# Substitutions in a minibinder against a Corynebacterium DUF4411 family protein

Target, the DUF4411 family protein: MTRYFIDSNIVINAVRVYPRDVFPSYWDSFENFVTAKTFFFHDTVQEELERRQDFVSEWFQDFVPHDQILHVNNAEVESYRLLSTWVAFEREPQFEEAAIQEFLNDAADSWLVASAHARELSIITDEKSQPRRVNRVKLPDAAAALGVHCSTYLDFLRSQGICY

Starting minibinder, 75 residues: SEPLRARIKFKLKIIRDLLKELEDPDAFMRELRRLERAAADPNVDLEELSKQVMKLMKEVVPEVRKARRERAAEA

This is the structural model for those sequences.
């Protein structure tokens, strides 16, 4: 069974686009995948979501079980080194220095990809690939560089045969 | 936070490996050792330390690119 890291924006956008009072089945299925140990969150995603002072932060703190939040560990160090090497030295066309700095300073995206590689997880993200772009590192392009599979949430739902 | 401290320590290890690629790493090495000591200090401002680690990374990466190009040209 494939296990997935959830990109922060999946939760943030779900609160805005699929409010539970109108789309209860969306939230029921999302929450079921968390409790069924299909969906995981990296501790950098936890930090990003919990800094918010809104319903997203409240939901994350109240609902997400501790064992579904995965913490940075020694296995991720080598994966982070590989990713850093790719973004800084190996990608063609070469990224602009500002984009490299932002990606390596963006604790969520860079660690999410590195951790997914080390843990053999896939990533759910709606971010679009832009393999020729040099002024910003896109999460699915970074994931592809390490052989980490990405799925949009819609494609995930289709793969599970879920309809609302 | 302790997760941030762990991530800082991992980035410092990466920088240490990068410095091995430089012919003259001494100035960077002095800064790296200072940051490693700071990362072990339980009272350090981790957000400020993270910025300093990223500043060092920003300075080191171009020098490693230059060193890699020079080695490739000599082959």
């Amino acid at each position: 069974m494939t296990r997935y890291f959830i990109d922060s924006n999946i939760v943030i956008n779900a609160v805005r686009v699929y409010p539970r009072d109108v789309f209860p089945s969306y939230w029921d299925s999302f929450e079921n995948f968390v409790t069924a140990k299909t969906f995981f969150f990296h501790d950098t995603v936890q930090e990003e979501l919990e800094r918010r002072q809104d319903f997203v932060s409240e939901w994350f703190q109240d609902f997400v079980p501790h064992d579904q939040i995965l913490h940075v560990n020694n296995a991720e160090v080598e994966s982070y080194r590989l990713l850093s090497t790719w973004v800084a030295f190996e990608r063609e066309p070469q990224f602009e220095e500002a984009a490299i700095q932002e990606f390596l300073n963006d604790a969520a995206d860079s660690w999410l990809v590195a951790s997914a590689h080390a843990r053999e997880l896939s990533i759910i993200t709606d971010e679009k690939s832009q393999p020729r772009r040099v002024n910003r590192v896109k999460l699915p392009d970074a994931a592809a560089a390490l052989g980490v599979h990405c799925s949009t949430y819609l494609d995930f739902l289709r793969s599970q045969g879920i309809c609302y | 936070s302790e997760p941030l401290r762990a991530r800082i320590k991992f980035k410092l290890k990466i920088i240490r490996d990068l410095l091995k690629e430089l012919e003259d790493p001494d100035a960077f090495m002095r800064e790296l050792r200072r940051l490693e000591r700071a990362a072990a200090d339980p009272n350090v401002d981790l957000e400020e330390l993270s910025k300093q680690v990223m500043k060092l990374m920003k300075e080191v990466v171009p020098e490693v690119r230059k060193a890699r190009r020079e080695r490739a040209a000599e082959a």

The site was largely helical. Binder helix 1 ran from an acidic patch on the target (Asp43, Glu47), past Val77 and Trp111, to Tyr80, Arg81 and Phe89. Binder helix 3 also met target Phe89, along with Glu97, Gln101, Leu104 and Asn105.

All structures and changes in binding were computed, and none was checked by experiment. Each step altered the parent, meaning the best binder up to that point, and was judged against it.

## Step 1: Asp17Tyr

Asp17Tyr, in helix 1, was predicted to weaken binding. The aspartate had only grazed target Arg81, whereas the tyrosine lay against it. Nearby contacts shifted, with binder Lys11 and Met54 losing their packing against target Tyr80 and Leu104, respectively, which may have outweighed the gains.

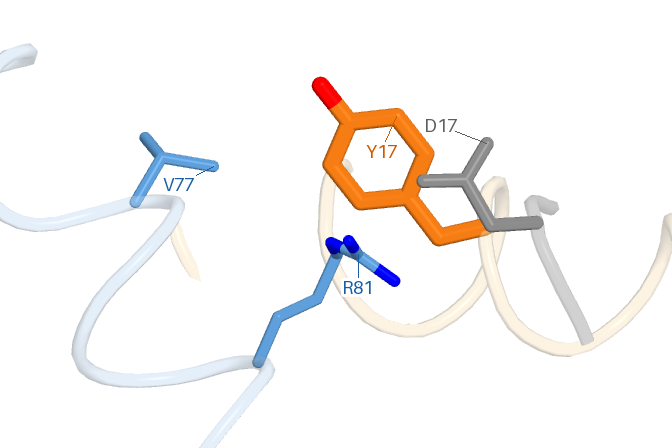
Asp17Tyr, with the old side chain in gray, the new one in orange, and target Val77 and Arg81 in blue. The close-ups each come from a single predicted structure, whose polar contacts are dashed; the text counts only contacts that most of the models share.

## Step 2: Arg65Val

The calculation strongly disfavored Arg65Val, in helix 3. The arginine had rested on target Phe89, hydrogen-bonded to the Ala88 backbone and formed a salt bridge with Glu97. Short, nonpolar valine can supply neither polar interaction, which may be why the variant could not be placed reliably on the target.

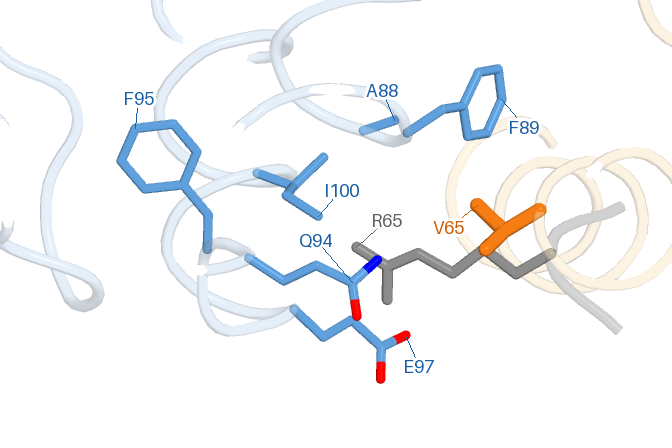
Arg65Val beside target residues including Ala88, Phe89 and Glu97.

## Step 3: Arg65Met

Arg65Met came out far behind in the prediction. Again no dependable binding arrangement emerged. Methionine is long and flexible, so reach alone apparently could not replace arginine's charged, hydrogen-bonding guanidinium group.

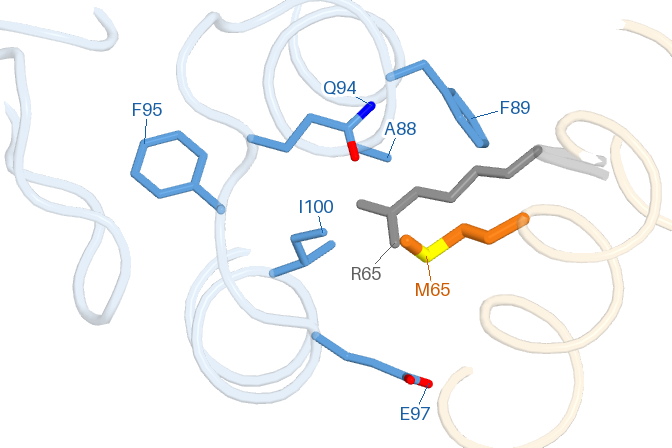
Arg65Met beside target residues including Ala88, Phe89 and Glu97.

## Step 4: Phe10Ala

Phe10Ala, in helix 1, was expected to enhance affinity greatly and was carried forward. The phenylalanine had contacted target Val72, Asn73, Val77 and Trp111. Alanine kept only Val77 and Trp111, while binder Arg65 gained a hydrogen bond to target Gln94. The ring may have been too bulky for this surface, with a methyl group letting the helix settle more comfortably.

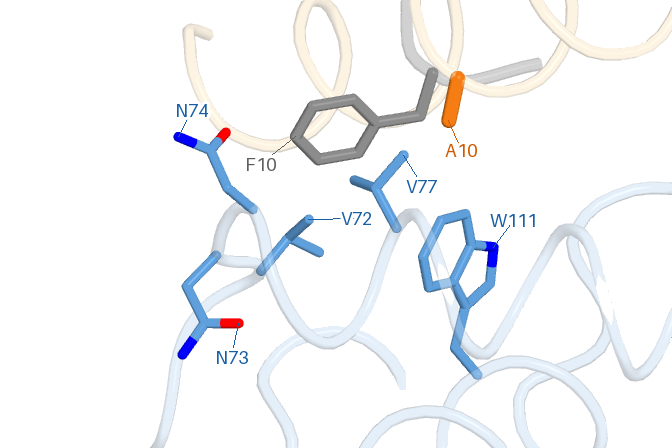
Phe10Ala with target Val72, Asn73, Asn74, Val77 and Trp111.

## Step 5: Arg65Met

Repeated on the new parent, Arg65Met was predicted to weaken binding sharply. Here the arginine had packed against target Phe89 and Ile100, paired with Glu97, and hydrogen-bonded to Gln94 and the Phe95 backbone. Methionine touched Phe89 and Gln94 but made none of the polar links, pointing again to the guanidinium group.

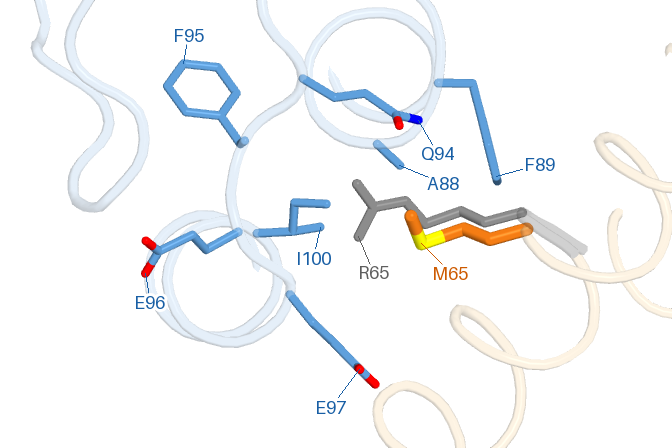
Arg65Met among target residues including Phe89, Gln94, Phe95 and Glu97.

## Step 6: Pro3Gln

Pro3Gln, early in helix 1, left predicted affinity essentially unchanged and was not kept. Proline had lain at the fringe of target Asp43 and His71. Glutamine engaged both and hydrogen-bonded to the target Val72 backbone, but at the rim of the site such a bond may merely replace one to water.

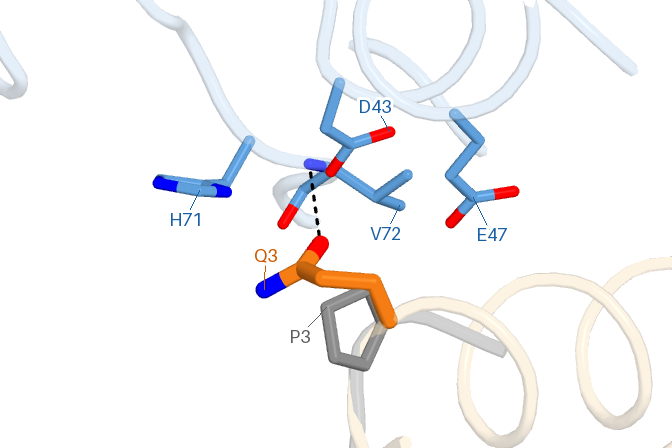
Pro3Gln with target Asp43, Glu47, His71 and Val72.

## Step 7: Ile14Val/Lys58Met

Ile14Val/Lys58Met came out ahead in the prediction and became the parent. In helix 1, valine retained isoleucine's contacts with target Tyr80 and Arg81 and added Ser84. In helix 3, methionine extended lysine's contact with target Gln101 to Glu97 and Ile100. Binder Met54 and Val61 also reached target Gln101 and Ala88, respectively, although binder Arg65 lost its polar links to Gln94 and Glu97. Broader packing plausibly explained the gain, but neither substitution was tested alone.

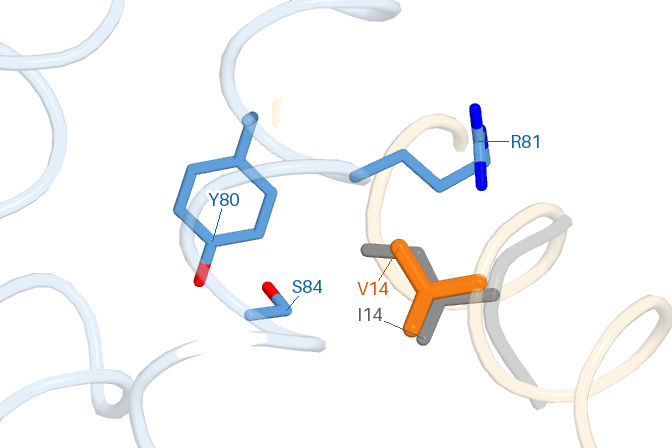
Ile14Val with target Tyr80, Arg81 and Ser84.

## Step 8: Ala27Glu/Phe28Ala

The calculation was indifferent to Ala27Glu/Phe28Ala, and the parent stood. Both positions lay in helix 2 and had no consistent contact with the target before or after substitution, which probably explained the lack of effect.

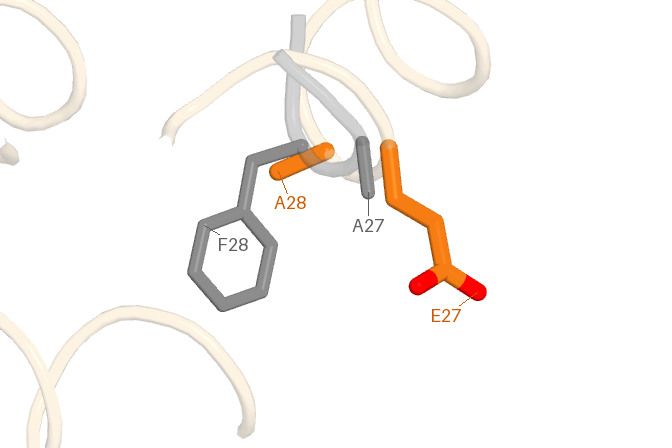
Ala27Glu/Phe28Ala, with no target residue near enough to be drawn.

## Step 9: Val14Glu

Val14Glu was expected to reduce affinity severely. Valine had sat against target Tyr80, Arg81 and Ser84, but the binder now docked differently, leaving the glutamate in faint contact with target Asn105. The cost of burying a carboxylate probably exceeded any attraction to Arg81.

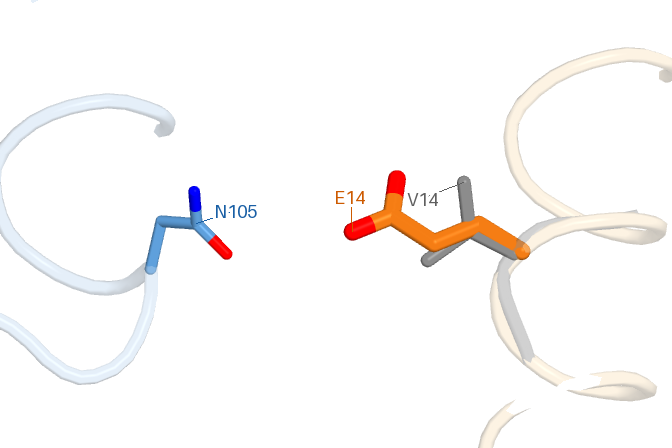
Val14Glu near target Asn105, with the old binder superimposed on the new pose.

## Step 10: Arg7Glu

The helix 1 charge reversal Arg7Glu was heavily disfavored by the calculation. Arginine had formed salt bridges with target Asp43, Glu47 and Asp106 while lying against Thr44, Val72 and Trp111. Glutamate kept only the Trp111 contact and was presumably repelled by the acidic cluster. A new hydrogen bond from binder Ser1 to target Glu47 did not compensate.

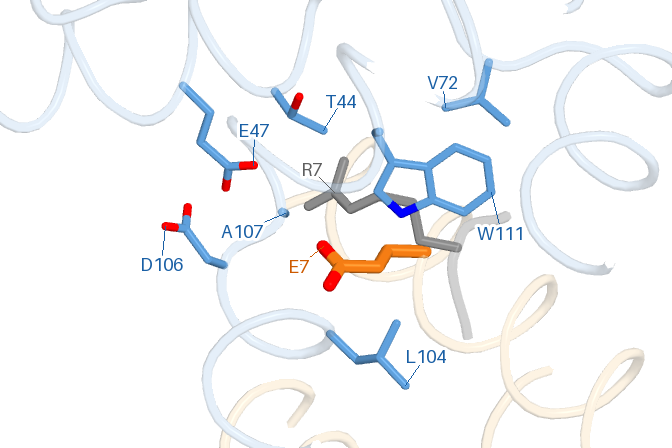
Arg7Glu among target residues including Glu47, Asp106 and Trp111.

## Step 11: Asp17Tyr

On the current parent, Asp17Tyr came out about level in the prediction and was not adopted. Tyrosine replaced a marginal contact with target Arg81 by packing and a hydrogen bond, while binder Val14 lost touch with target Ser84. The contrast with step 1 suggested that the effect depended on the surrounding sequence.

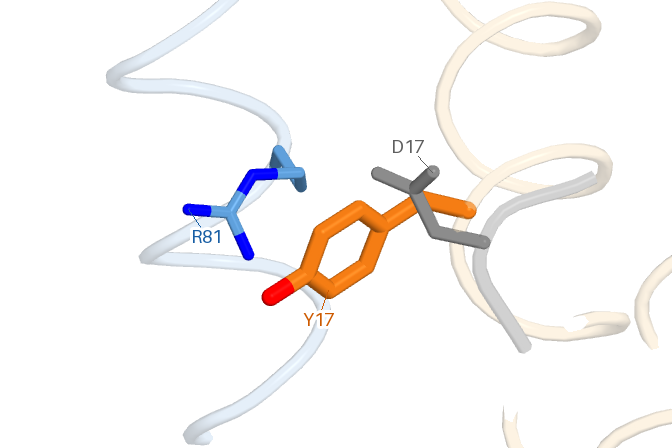
Asp17Tyr with target Arg81.

## Step 12: Val14Tyr

Val14Tyr was predicted neither to strengthen nor to weaken binding, so valine stayed. Tyrosine kept target Arg81 and Ser84 but exchanged Tyr80 for Thr85, hydrogen-bonding to its side chain and backbone. Since a large ring was tolerated, charge seemed a likelier cause than size for the glutamate result.

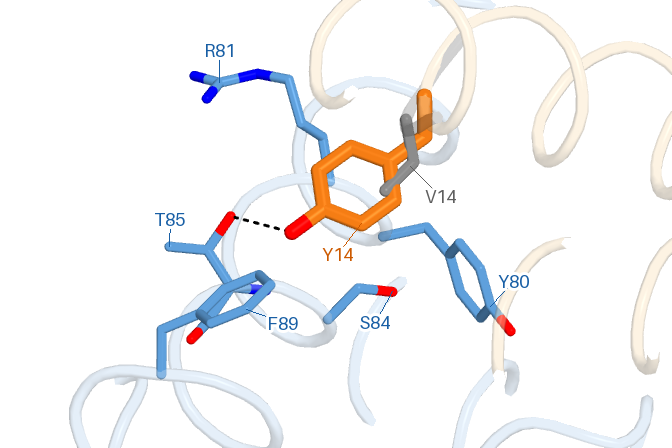
Val14Tyr with target Tyr80, Arg81, Ser84, Thr85 and Phe89.

## Step 13: Ala10Glu/Lys11Tyr

Ala10Glu/Lys11Tyr, in helix 1, fell far behind in the prediction and gave no trustworthy model of the complex. Alanine had faced target Val77 and Trp111, while lysine had lain along Tyr80, hydrogen-bonded to the Leu104 backbone and paired with Asp106. A charge on the nonpolar patch, loss of the lysine's interactions, or both could have been responsible.

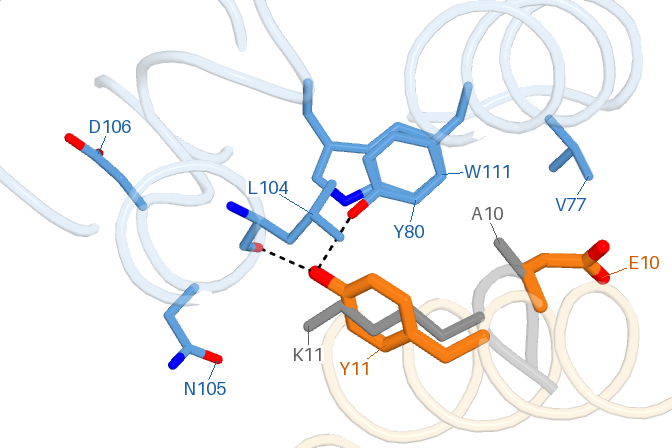
Ala10Glu/Lys11Tyr among target residues including Val77, Tyr80, Asp106 and Trp111.

## Step 14: Met54Phe

Met54Phe, in helix 3, was expected to reduce affinity. Both side chains contacted target Gln101, Leu104 and Asn105. However, binder Lys11 lost its hydrogen bond to the Leu104 backbone, and binder Val14 and Met58 parted from target Ser84 and Glu97, respectively. The rigid ring may have disturbed a fit that flexible methionine allowed.

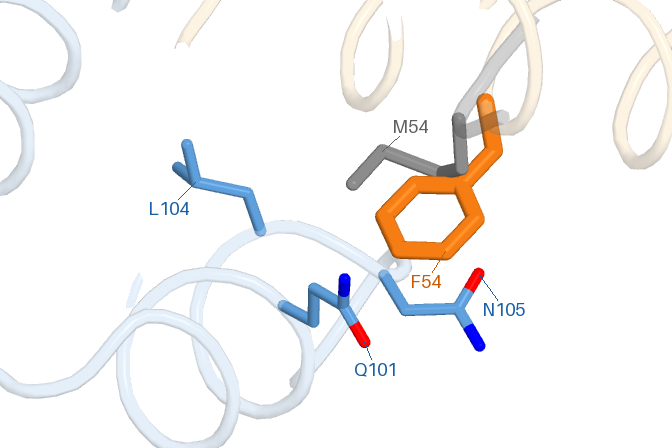
Met54Phe with target Gln101, Leu104 and Asn105.

## Step 15: Leu18Trp

The calculation favored Leu18Trp, in helix 1, and it was carried forward. Leucine had reached only target Phe89, whereas tryptophan spread over Ser84, Thr85, Ala88 and Phe89 and hydrogen-bonded to Thr85. The broad indole, with its NH donor, appeared to suit this partly polar surface. Binder Asp17 and Met57 also gained packing against target Arg81 and Leu104, respectively, although binder Arg7 lost target Val72 and binder Val61 lost Ala88.

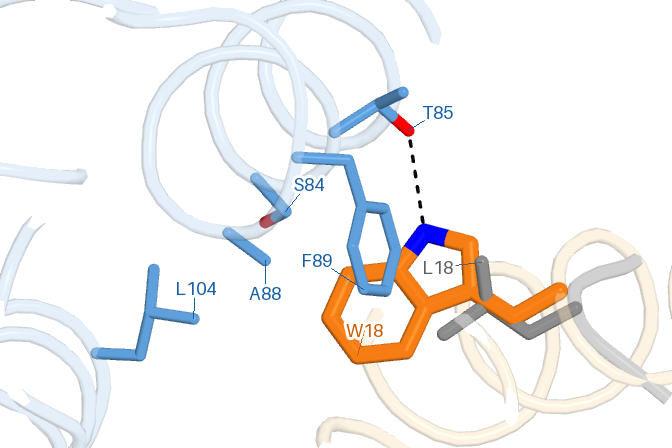
Leu18Trp with target Ser84, Thr85, Ala88, Phe89 and Leu104.

## Step 16: Val61Ile/Pro62Arg

Val61Ile/Pro62Arg, in helix 3, made no appreciable difference to predicted binding and was not retained. Isoleucine added target Ala88 to the existing Phe89 contact, and arginine formed a salt bridge with target Glu97, which proline had scarcely reached. Binder Val14 lost target Ser84, but the contacts did not clearly explain the lack of gain.

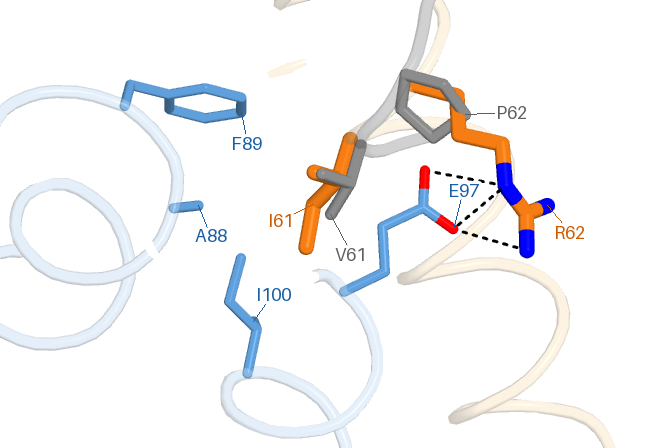
Val61Ile/Pro62Arg with target Ala88, Phe89, Glu97 and Ile100.

## Step 17: Asp17His/Met54Leu

With Asp17His/Met54Leu, expected affinity stayed about the same, and the parent was kept. Histidine hydrogen-bonded to target Arg81, replacing the salt bridge that aspartate made in this parent. Leucine preserved methionine's contacts with target Gln101, Leu104 and Asn105. Both may have been near-equivalent replacements, though opposing effects could not be excluded.

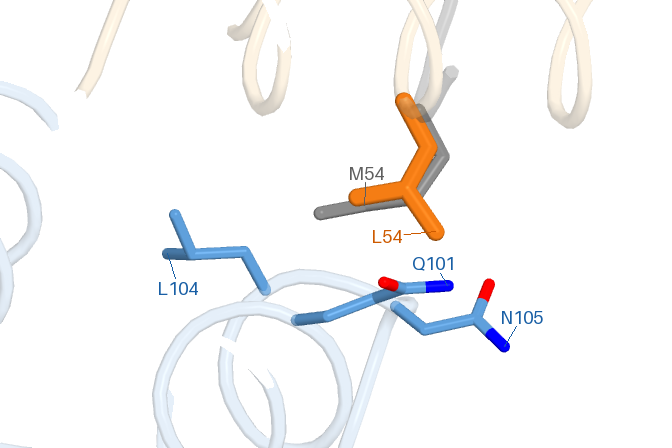
Met54Leu with target Gln101, Leu104 and Asn105.

## The resulting design

The best design carried Phe10Ala/Ile14Val/Leu18Trp/Lys58Met. It came out far ahead of the start in the prediction, with a confidently modelled interface.

Final sequence: SEPLRARIKAKLKVIRDWLKELEDPDAFMRELRRLERAAADPNVDLEELSKQVMKLMMEVVPEVRKARRERAAEA

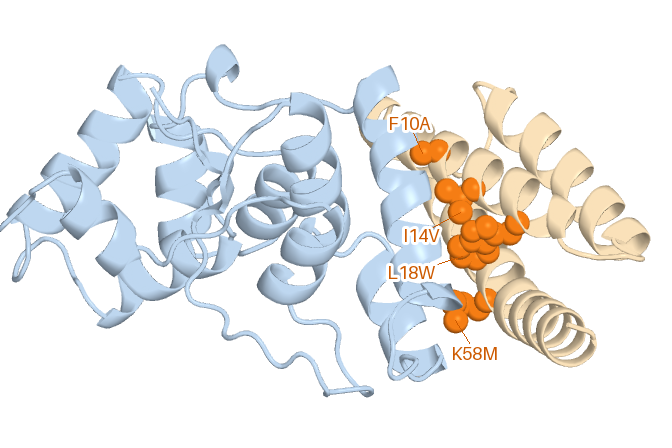
The final complex, with the target in pale blue, the binder in pale orange and the side chains that differ from the start as orange spheres.

## What the predictions favored

The predictions favored arginine at binder position 7, facing target Asp43, Glu47 and Asp106, and at position 65, where it lay on target Phe89 and hydrogen-bonded to nearby backbone. Along helix 1 they preferred a small side chain at 10, an uncharged one at 14 and tryptophan at 18. Binder Lys11, paired with target Asp106, and Met58, against target Ile100, belonged to the preferred interface, although neither was varied alone. Position 54 suited methionine or, in a paired substitution, leucine.

The calculation disfavored glutamate at 7 or 14, phenylalanine at 10 or 54, valine or methionine at 65, and the Ala10Glu/Lys11Tyr pair. Extra contacts from positions 3, 17, 61 and 62 brought no predicted benefit, so matching size and charge to each patch of the target appeared to matter more than touching more of it.